Substitutions in a minibinder against a peptidase A2 domain-containing protein

The starting design was an 84-residue minibinder modelled against a peptidase A2 domain-containing protein from Ignavibacteriota. All structures and binding outcomes described here were computational predictions, and none was measured.

Target sequence, possibly one domain of the full protein: MNEYPLDIFDNHLIVLIDGKRMLIDTGSHISLSDGSSLSILEENYTFPESFCGISLDQLSEFIGTKINILLGGDVLTKINFYVRWENKLIHFSKKPFNHNGICIPLHFYKNVPVVDLNVNQQNLRLFLDTGAKISYFGPDIVYNFEPLGSIKDFYPTIGNFETKIYHLPVIIDEKEFLVTCGILPEFLRNALQLVNIQGLLGNDIFKYFDLCYNFTTNLLILMKRNNSSIDL

Starting binder sequence: EDFDEEDLDEAIVSFFKAFLDYLKNNPSGNNGDFSIDPDFDIEDFDYTFEGIAEFLYDNFGIPVTSEDELLDALAELFFQMFFI

The two are predicted to dock like this:
Amino acid sequence: MNEYPLDIFDNHLIVLIDGKRMLIDTGSHISLSDGSSLSILEENYTFPESFCGISLDQLSEFIGTKINILLGGDVLTKINFYVRWENKLIHFSKKPFNHNGICIPLHFYKNVPVVDLNVNQQNLRLFLDTGAKISYFGPDIVYNFEPLGSIKDFYPTIGNFETKIYHLPVIIDEKEFLVTCGILPEFLRNALQLVNIQGLLGNDIFKYFDLCYNFTTNLLILMKRNNSSIDL
Amino acid sequence: EDFDEEDLDEAIVSFFKAFLDYLKNNPSGNNGDFSIDPDFDIEDFDYTFEGIAEFLYDNFGIPVTSEDELLDALAELFFQMFFI
């Protein structure tokens, strides 16, 4: 059974596997390591140690904890995985999971998964990004909301930045859920606009759901946890 | 046929300006192995299809023959250089 413990650090999914710490990053099209190899689902992997000057040492410094492997879309799109957030478990499989839940179709752009969601009464195309601790949208999406404070975050090629945060309504299965979001840095927003992507759906969604990433069948399954659905 | 003298989508030009500005201001930092000459004059750059296409070919070996191909090339370059 390919089930592993998660160290959920600052909303990042860090798999504890064979004495290594592996970040699950659906928002990355590639995988990197610090020289560590990976054995998962009876396959062995080695990865480059840097990409565009970004190394695991720098990623570890930005996140604030040791990361040996960044697992991205070059591997993730070939497998399926099920994250049980409160149980701090992840299960990998070559076969899609068969769970009852809310099914959302996935598209992929260069191995990064895309979902279409209604955010603050607008239909947006979003990268589904497990590397993002919260969601991110343009300032035009949050304009009619009051900020709730500020946080510091990072994006590897931009470095550290500060963002105001908001709670925005997202409609899933005709029900409203409040996601925590920041504002996309201008360079990233401009780049995403080139590919008609209007934001990032980050890991704050795990507040409401466990998520099953059936990437081999292009399906996201959202499974609402007990005692949270009656009021919604 | 009608020919529009306004050549490129504003999003393409805006991204490319930001991209050049990033490269010039980060010659050895977060942009990895890709950098431009520090003497490169971003303000005199030819922000037309032809100018951008020539830059992509000369510096990255990426040929483009249409605005759609240019958009695809810029998106590909973004993913290869910046998006993690």

The binder met the target with its first and third helices and its C-terminal tail. Binder Phe15, Ala18, Leu71, Phe78 and Phe82 covered a hydrophobic target helix bearing Phe187, Leu188, Ala191 and Leu194. Binder Phe79 and Phe83 lay around target His29, Val112 and Phe127, beside a salt bridge from binder Glu76 to target Lys110. Hydrogen bonds tied the backbone near the binder's C-terminus to target His29, Tyr155 and Thr157, and binder Tyr22 also reached Thr157.

The first mutant was E76L, in the third helix, where the glutamate paired with target Lys110. It was disfavored by the calculation, and the starting design remained the running best. The mutant could not be placed reliably on the target, so its contacts were unknown. Leucine cannot form a salt bridge, which made the missing charge pair a plausible cause.

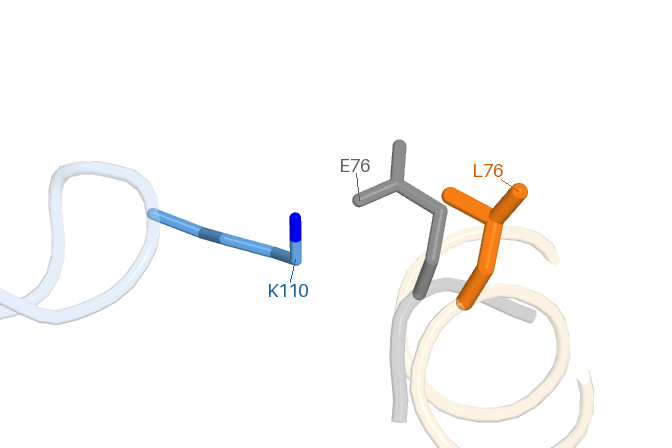
E76L beside target Lys110, with the old side chain in gray, the new one in orange and the target in blue. Here and below, any dashes link polar atoms that lie close in one sampled model; the description keeps to bonds found in a majority of the models.

Next came F83M, in the tail. The phenylalanine had rested against target Gly27, Val112 and Phe127, with its backbone bonded to His29. The result was a predicted gain, and this mutant became the running best. Met83 kept the backbone bond and the contacts with Val112 and Phe127, though not with Gly27. A flexible hydrophobic chain may have fitted this spot more easily than a rigid ring.

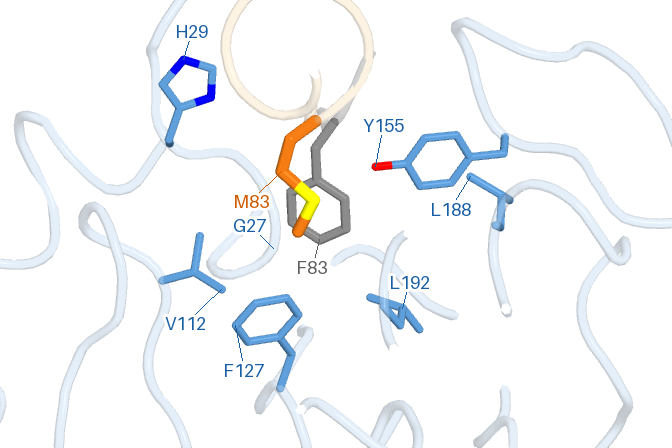
F83M among target Gly27, His29, Val112, Phe127 and neighboring residues.

S28D and A75V were then added together. Binder Ser28, in a loop, had no lasting contact with the target, while Ala75 in the third helix only grazed target Tyr109, Leu194 and Val195. The pair was expected to hurt and was dropped. Val75 pressed against those three residues and Lys110, and a few contacts appeared elsewhere. However, binder Glu76 lost its salt bridge, Phe15 its contact with target Phe187, and Phe82 its backbone bond to target Thr157. The larger valine may have shifted the helix, although this mutant could not separate the two substitutions.

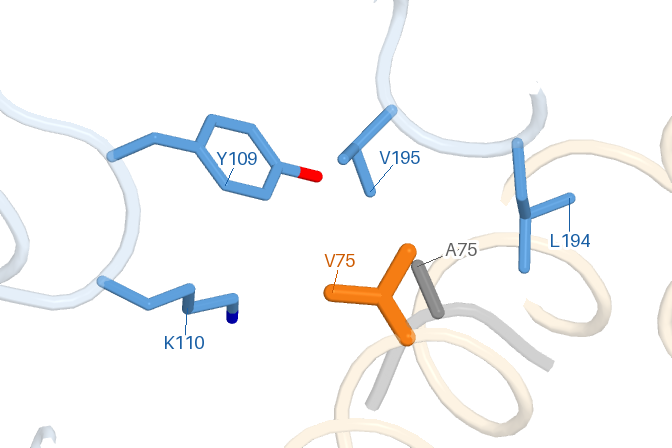
A75V with target Tyr109, Lys110, Leu194 and Val195.

Another mutant combined Q80I and F82Y in the third helix. Gln80 had brushed target His29, Phe51 and Cys52. Phe82 had packed against target Thr157, Ile158 and Phe187, with backbone bonds to Tyr155 and Thr157. The calculation strongly disfavored the pair, and neither was kept. No dependable bound arrangement emerged. A hydroxyl added among hydrophobic neighbors could have been costly, but either substitution might have been responsible.

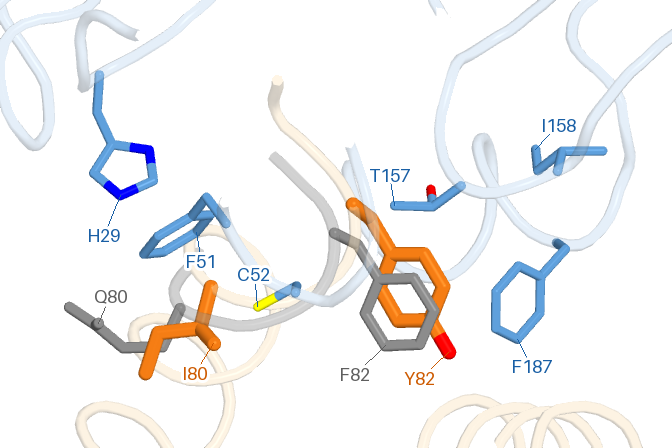
Q80I and F82Y with target His29, Phe51, Cys52, Thr157, Ile158 and Phe187.

E5L and A18S followed. Glu5 sat in a loop without a consistent target partner, and Ala18 in the first helix touched target Phe187. This gave a large predicted gain, so the running best now carried E5L, A18S and F83M. Ser18 stayed against Phe187 and added a hydrogen bond to target Asn190, while Leu5 found no regular partner. Binder Phe78 also reached Phe187, and Leu71 left target Leu194. A small hydroxyl pairing with a polar residue at the rim of the hydrophobic patch was an appealing explanation, but neither substitution was tested alone.

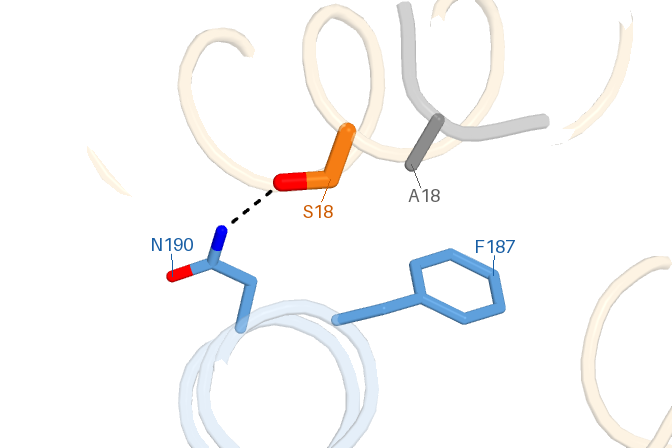
A18S with target Phe187 and Asn190.

S28D was then tried by itself, again replacing a binder loop serine that did not steadily engage the target. The calculation was essentially indifferent, and the serine stayed. Asp28 made no lasting contact either. This suggested that A75V had caused the earlier predicted loss, although the two mutants were built on different backgrounds.

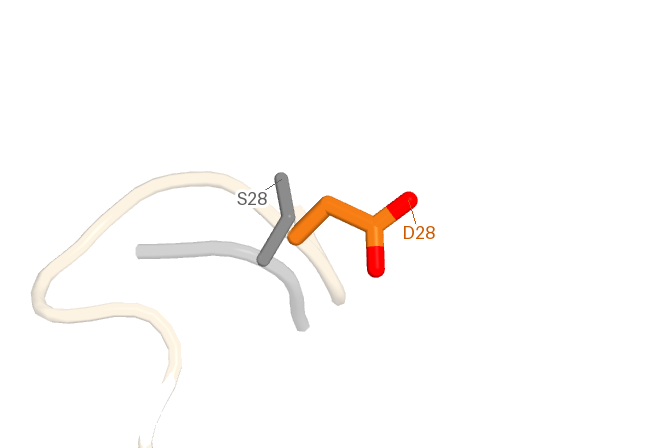
S28D in the binder, with no target residue near enough to draw.

L74I changed a third-helix leucine that made only glancing contact with target Leu194. A large predicted loss followed, and the leucine was retained. Ile74 packed against Leu194, but in the tail Met83 lost target Val112 and Ile84 lost target Leu32. Isoleucine branches next to the backbone and suits helices less well than leucine, so it may have disturbed the helix that positions the tail.

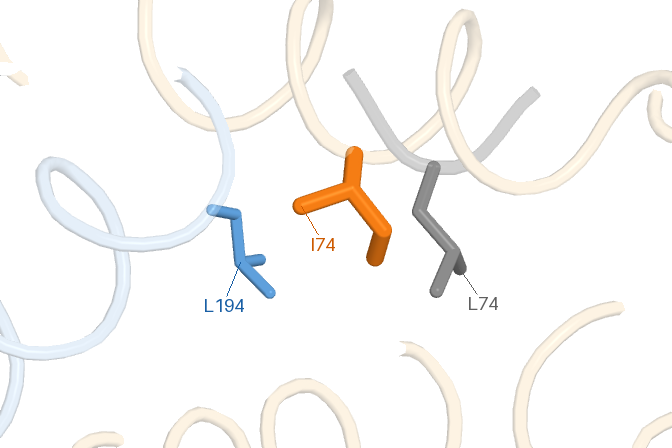
L74I beside target Leu194.

The next mutant paired S14Y with F79D. Ser14 in the first helix had a backbone hydrogen bond to target Asn190, and Phe79 in the third lay against target His29, Tyr109, Lys110 and Val112. Together the substitutions were expected to hurt considerably and were set aside. Tyr14 leaned on Asn190 in place of the hydrogen bond. Asp79 kept a backbone bond to His29 and gained a hydrogen bond to Tyr109 and a salt bridge with Lys110, but no longer packed against His29 or Val112. Binder Phe78 also lost target Phe187 and Leu188. The new polar contacts probably could not repay the lost hydrophobic burial, though the share due to S14Y was unknown.

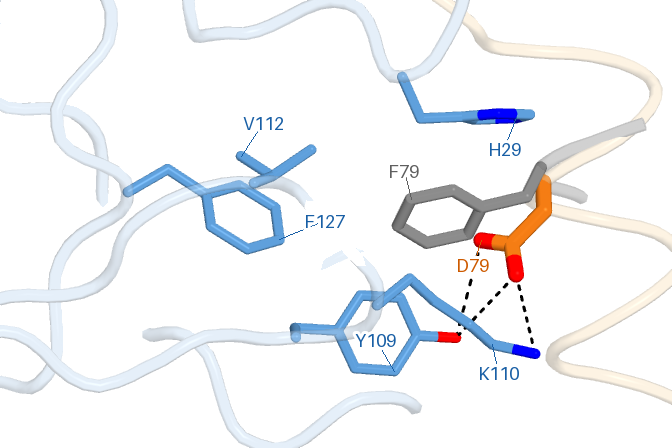
F79D among target His29, Tyr109, Lys110, Val112 and Phe127.

N31D altered a binder loop asparagine with no persistent target contact. Predicted binding was about the same, and the running best stood. Asp31 was likewise unengaged, so its charge presumably had little to act on.

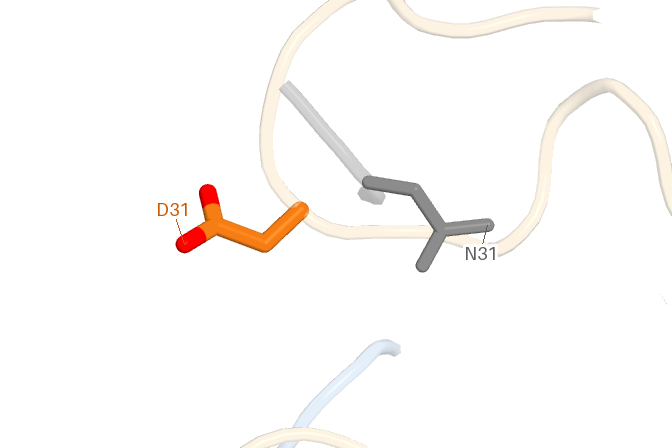
N31D, with the old binder laid onto the new pose and no target residue close enough to draw.

I84Q replaced the binder's terminal residue, which nestled among target Leu32, Phe51, Leu70 and Pro156 and bonded through its backbone to Tyr155. It was strongly disfavored by the calculation and discarded. Gln84 only skimmed the target, including Ser28, His29, Ile30 and Phe51, and lacked the Tyr155 bond. Farther away, binder Ala11, Ser14 and Phe78 each lost a contact with the target helix. The isoleucine seemed to be a hydrophobic anchor that a polar amide could not replace.

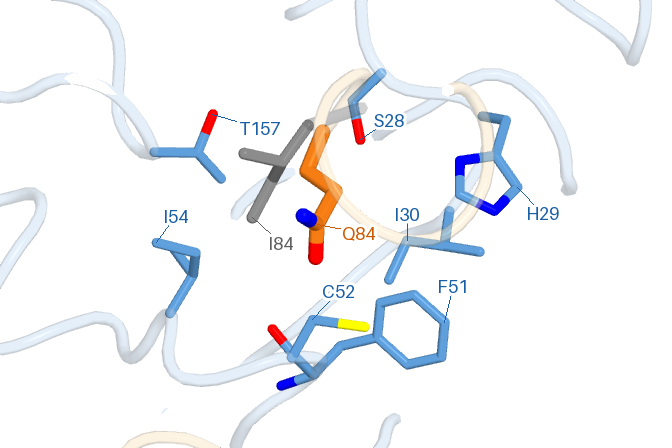
I84Q with target Ser28, His29, Ile30, Phe51 and nearby residues.

L74Y returned to the binder leucine at the edge of target Leu194. The predicted loss was large, and Leu74 stayed. The model gave no trustworthy placement from which to read contacts. Since both an isomer of leucine and a larger aromatic had fared poorly, this position appeared to depend on leucine's shape, perhaps for the binder's own packing.

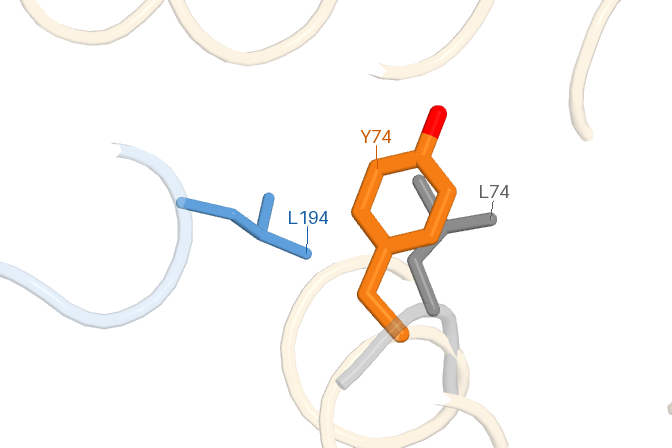
L74Y near target Leu194, with the mutant laid onto the earlier design's pose.

A11M lengthened a first-helix side chain that touched target Gln193. It was expected to hurt and was not carried forward. Met11 still met Gln193, and binder Leu71 regained target Leu194, while Phe78 lost target Phe187. The extra bulk may have changed how the binder sat on the target helix without earning a new partner of its own.

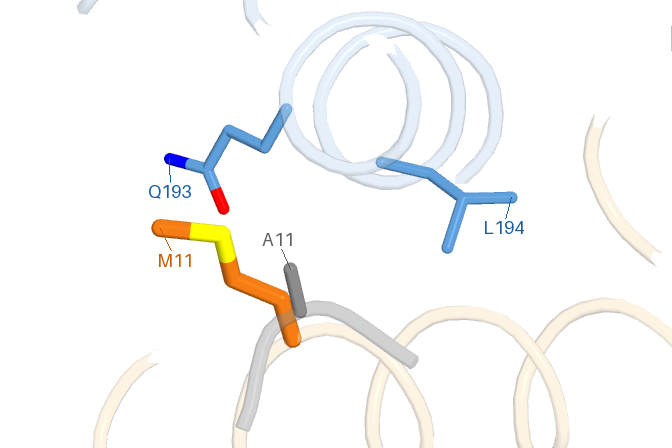
A11M with target Gln193 and Leu194.

Q80I was next made alone, at the glutamine lying lightly against target His29, Phe51 and Cys52. The calculation disfavored it heavily, and Gln80 remained. Ile80 packed against Phe51 and binder Leu71 regained target Leu194, but Phe78 lost target Phe187 and Leu188, and Phe82 lost its backbone bond to target Thr157. As with L74I, a beta-branched residue in this helix seemed to gain a local contact at the expense of others. Q80I might therefore have accounted for the earlier result with F82Y, leaving the tyrosine's effect unresolved.

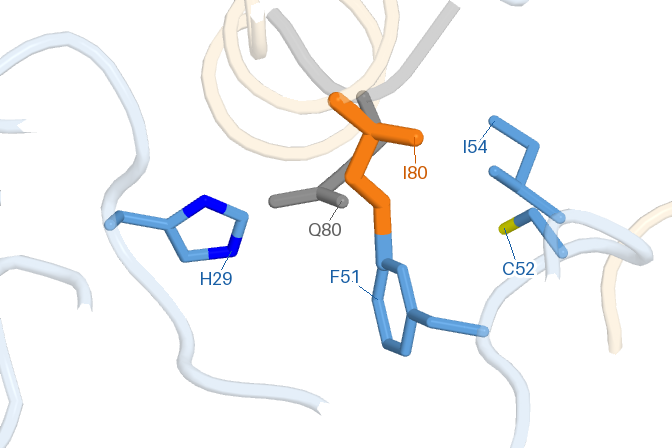
Q80I with target His29, Phe51, Cys52 and Ile54, the old binder laid onto the new pose.

M83N changed the tail methionine that lay against target Val112 and Phe127. The outcome was a predicted loss, so methionine was kept. Asn83 formed hydrogen bonds to target His29, Tyr155 and the backbone of Gly27, but gave up the hydrophobic contacts. Among other shifts, binder Ile84 lost its backbone bond to Tyr155. Taken with F83M, this suggested that a pliable nonpolar side chain was worth more here than added hydrogen bonds.

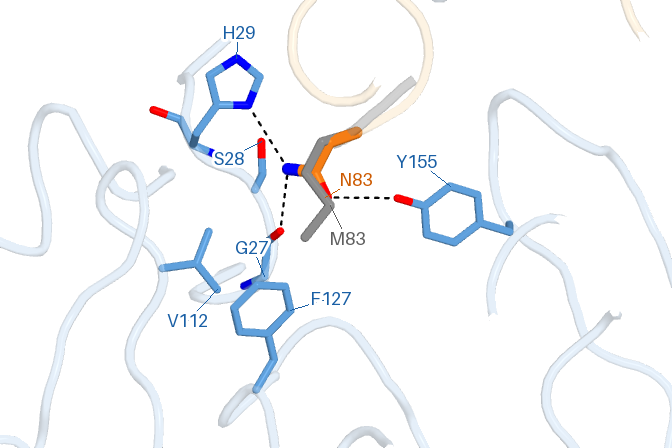
M83N among target Gly27, Ser28, His29, Val112, Phe127 and Tyr155.

N26K and E76D were made together. Binder Asn26 was a loop residue with no regular target contact, and Glu76 formed the salt bridge with target Lys110. The calculation disfavored this mutant, leaving the running best unchanged. Lys26 found no steady partner, and Asp76 kept the bridge. Binder Asn31 gained target Cys52, while Ser14 lost its bond to target Asn190 and Phe82 lost target Ile158. The shorter acid may have pulled the binder out of position to reach the lysine, but an effect of N26K could not be excluded.

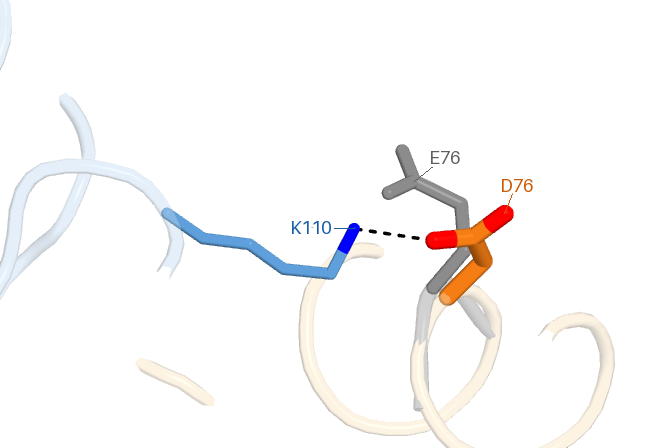
E76D beside target Lys110.

The best design overall carried E5L, A18S and F83M. It showed a large predicted gain over the start, and its interface was modelled with confidence.

Final binder sequence: EDFDLEDLDEAIVSFFKSFLDYLKNNPSGNNGDFSIDPDFDIEDFDYTFEGIAEFLYDNFGIPVTSEDELLDALAELFFQMFMI

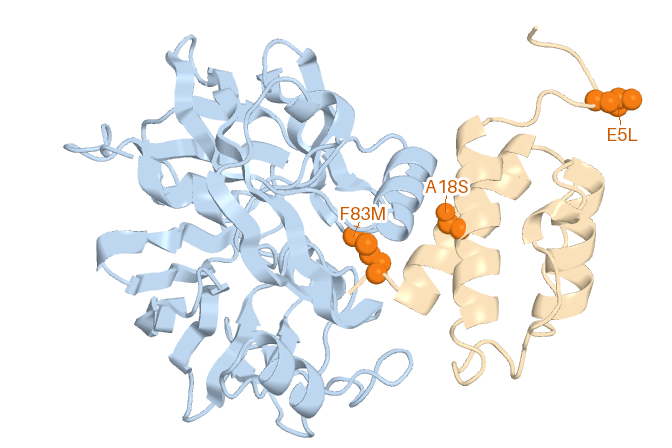
The final complex, with the target in pale blue, the binder in pale orange and the side chains that differ from the start as orange spheres.

For this target, the predictions favored a mostly hydrophobic interface with a few well-placed polar contacts. Binder Phe15, Phe19, Phe78 and Phe82 gathered around target Phe187, Tyr22 met target Ile158, and aromatic Phe79 covered the surface around target Tyr109 and Val112. The tail did best with flexible, nonpolar Met83 against target Val112 and Phe127, and hydrophobic Ile84 among target Leu32, Phe51, Leu70 and Pro156. Backbone bonds to target His29, Tyr155 and Thr157 held this end in place. The preferred polar side chains were Glu76, facing target Lys110, and Ser18, facing target Asn190, although the serine's predicted benefit was seen only together with Leu5.

The predictions also favored keeping binder positions 11 and probably 75 small, with leucine at 74 and glutamine at 80. They argued against polar replacements at 83, 84 and probably 79, and against beta-branched residues at the third-helix positions tested. Acids at binder loop positions 28 and 31 made little difference. Several disfavored mutants gained contacts at the substituted position while losing others, so a new contact was best judged by what happened across the whole interface.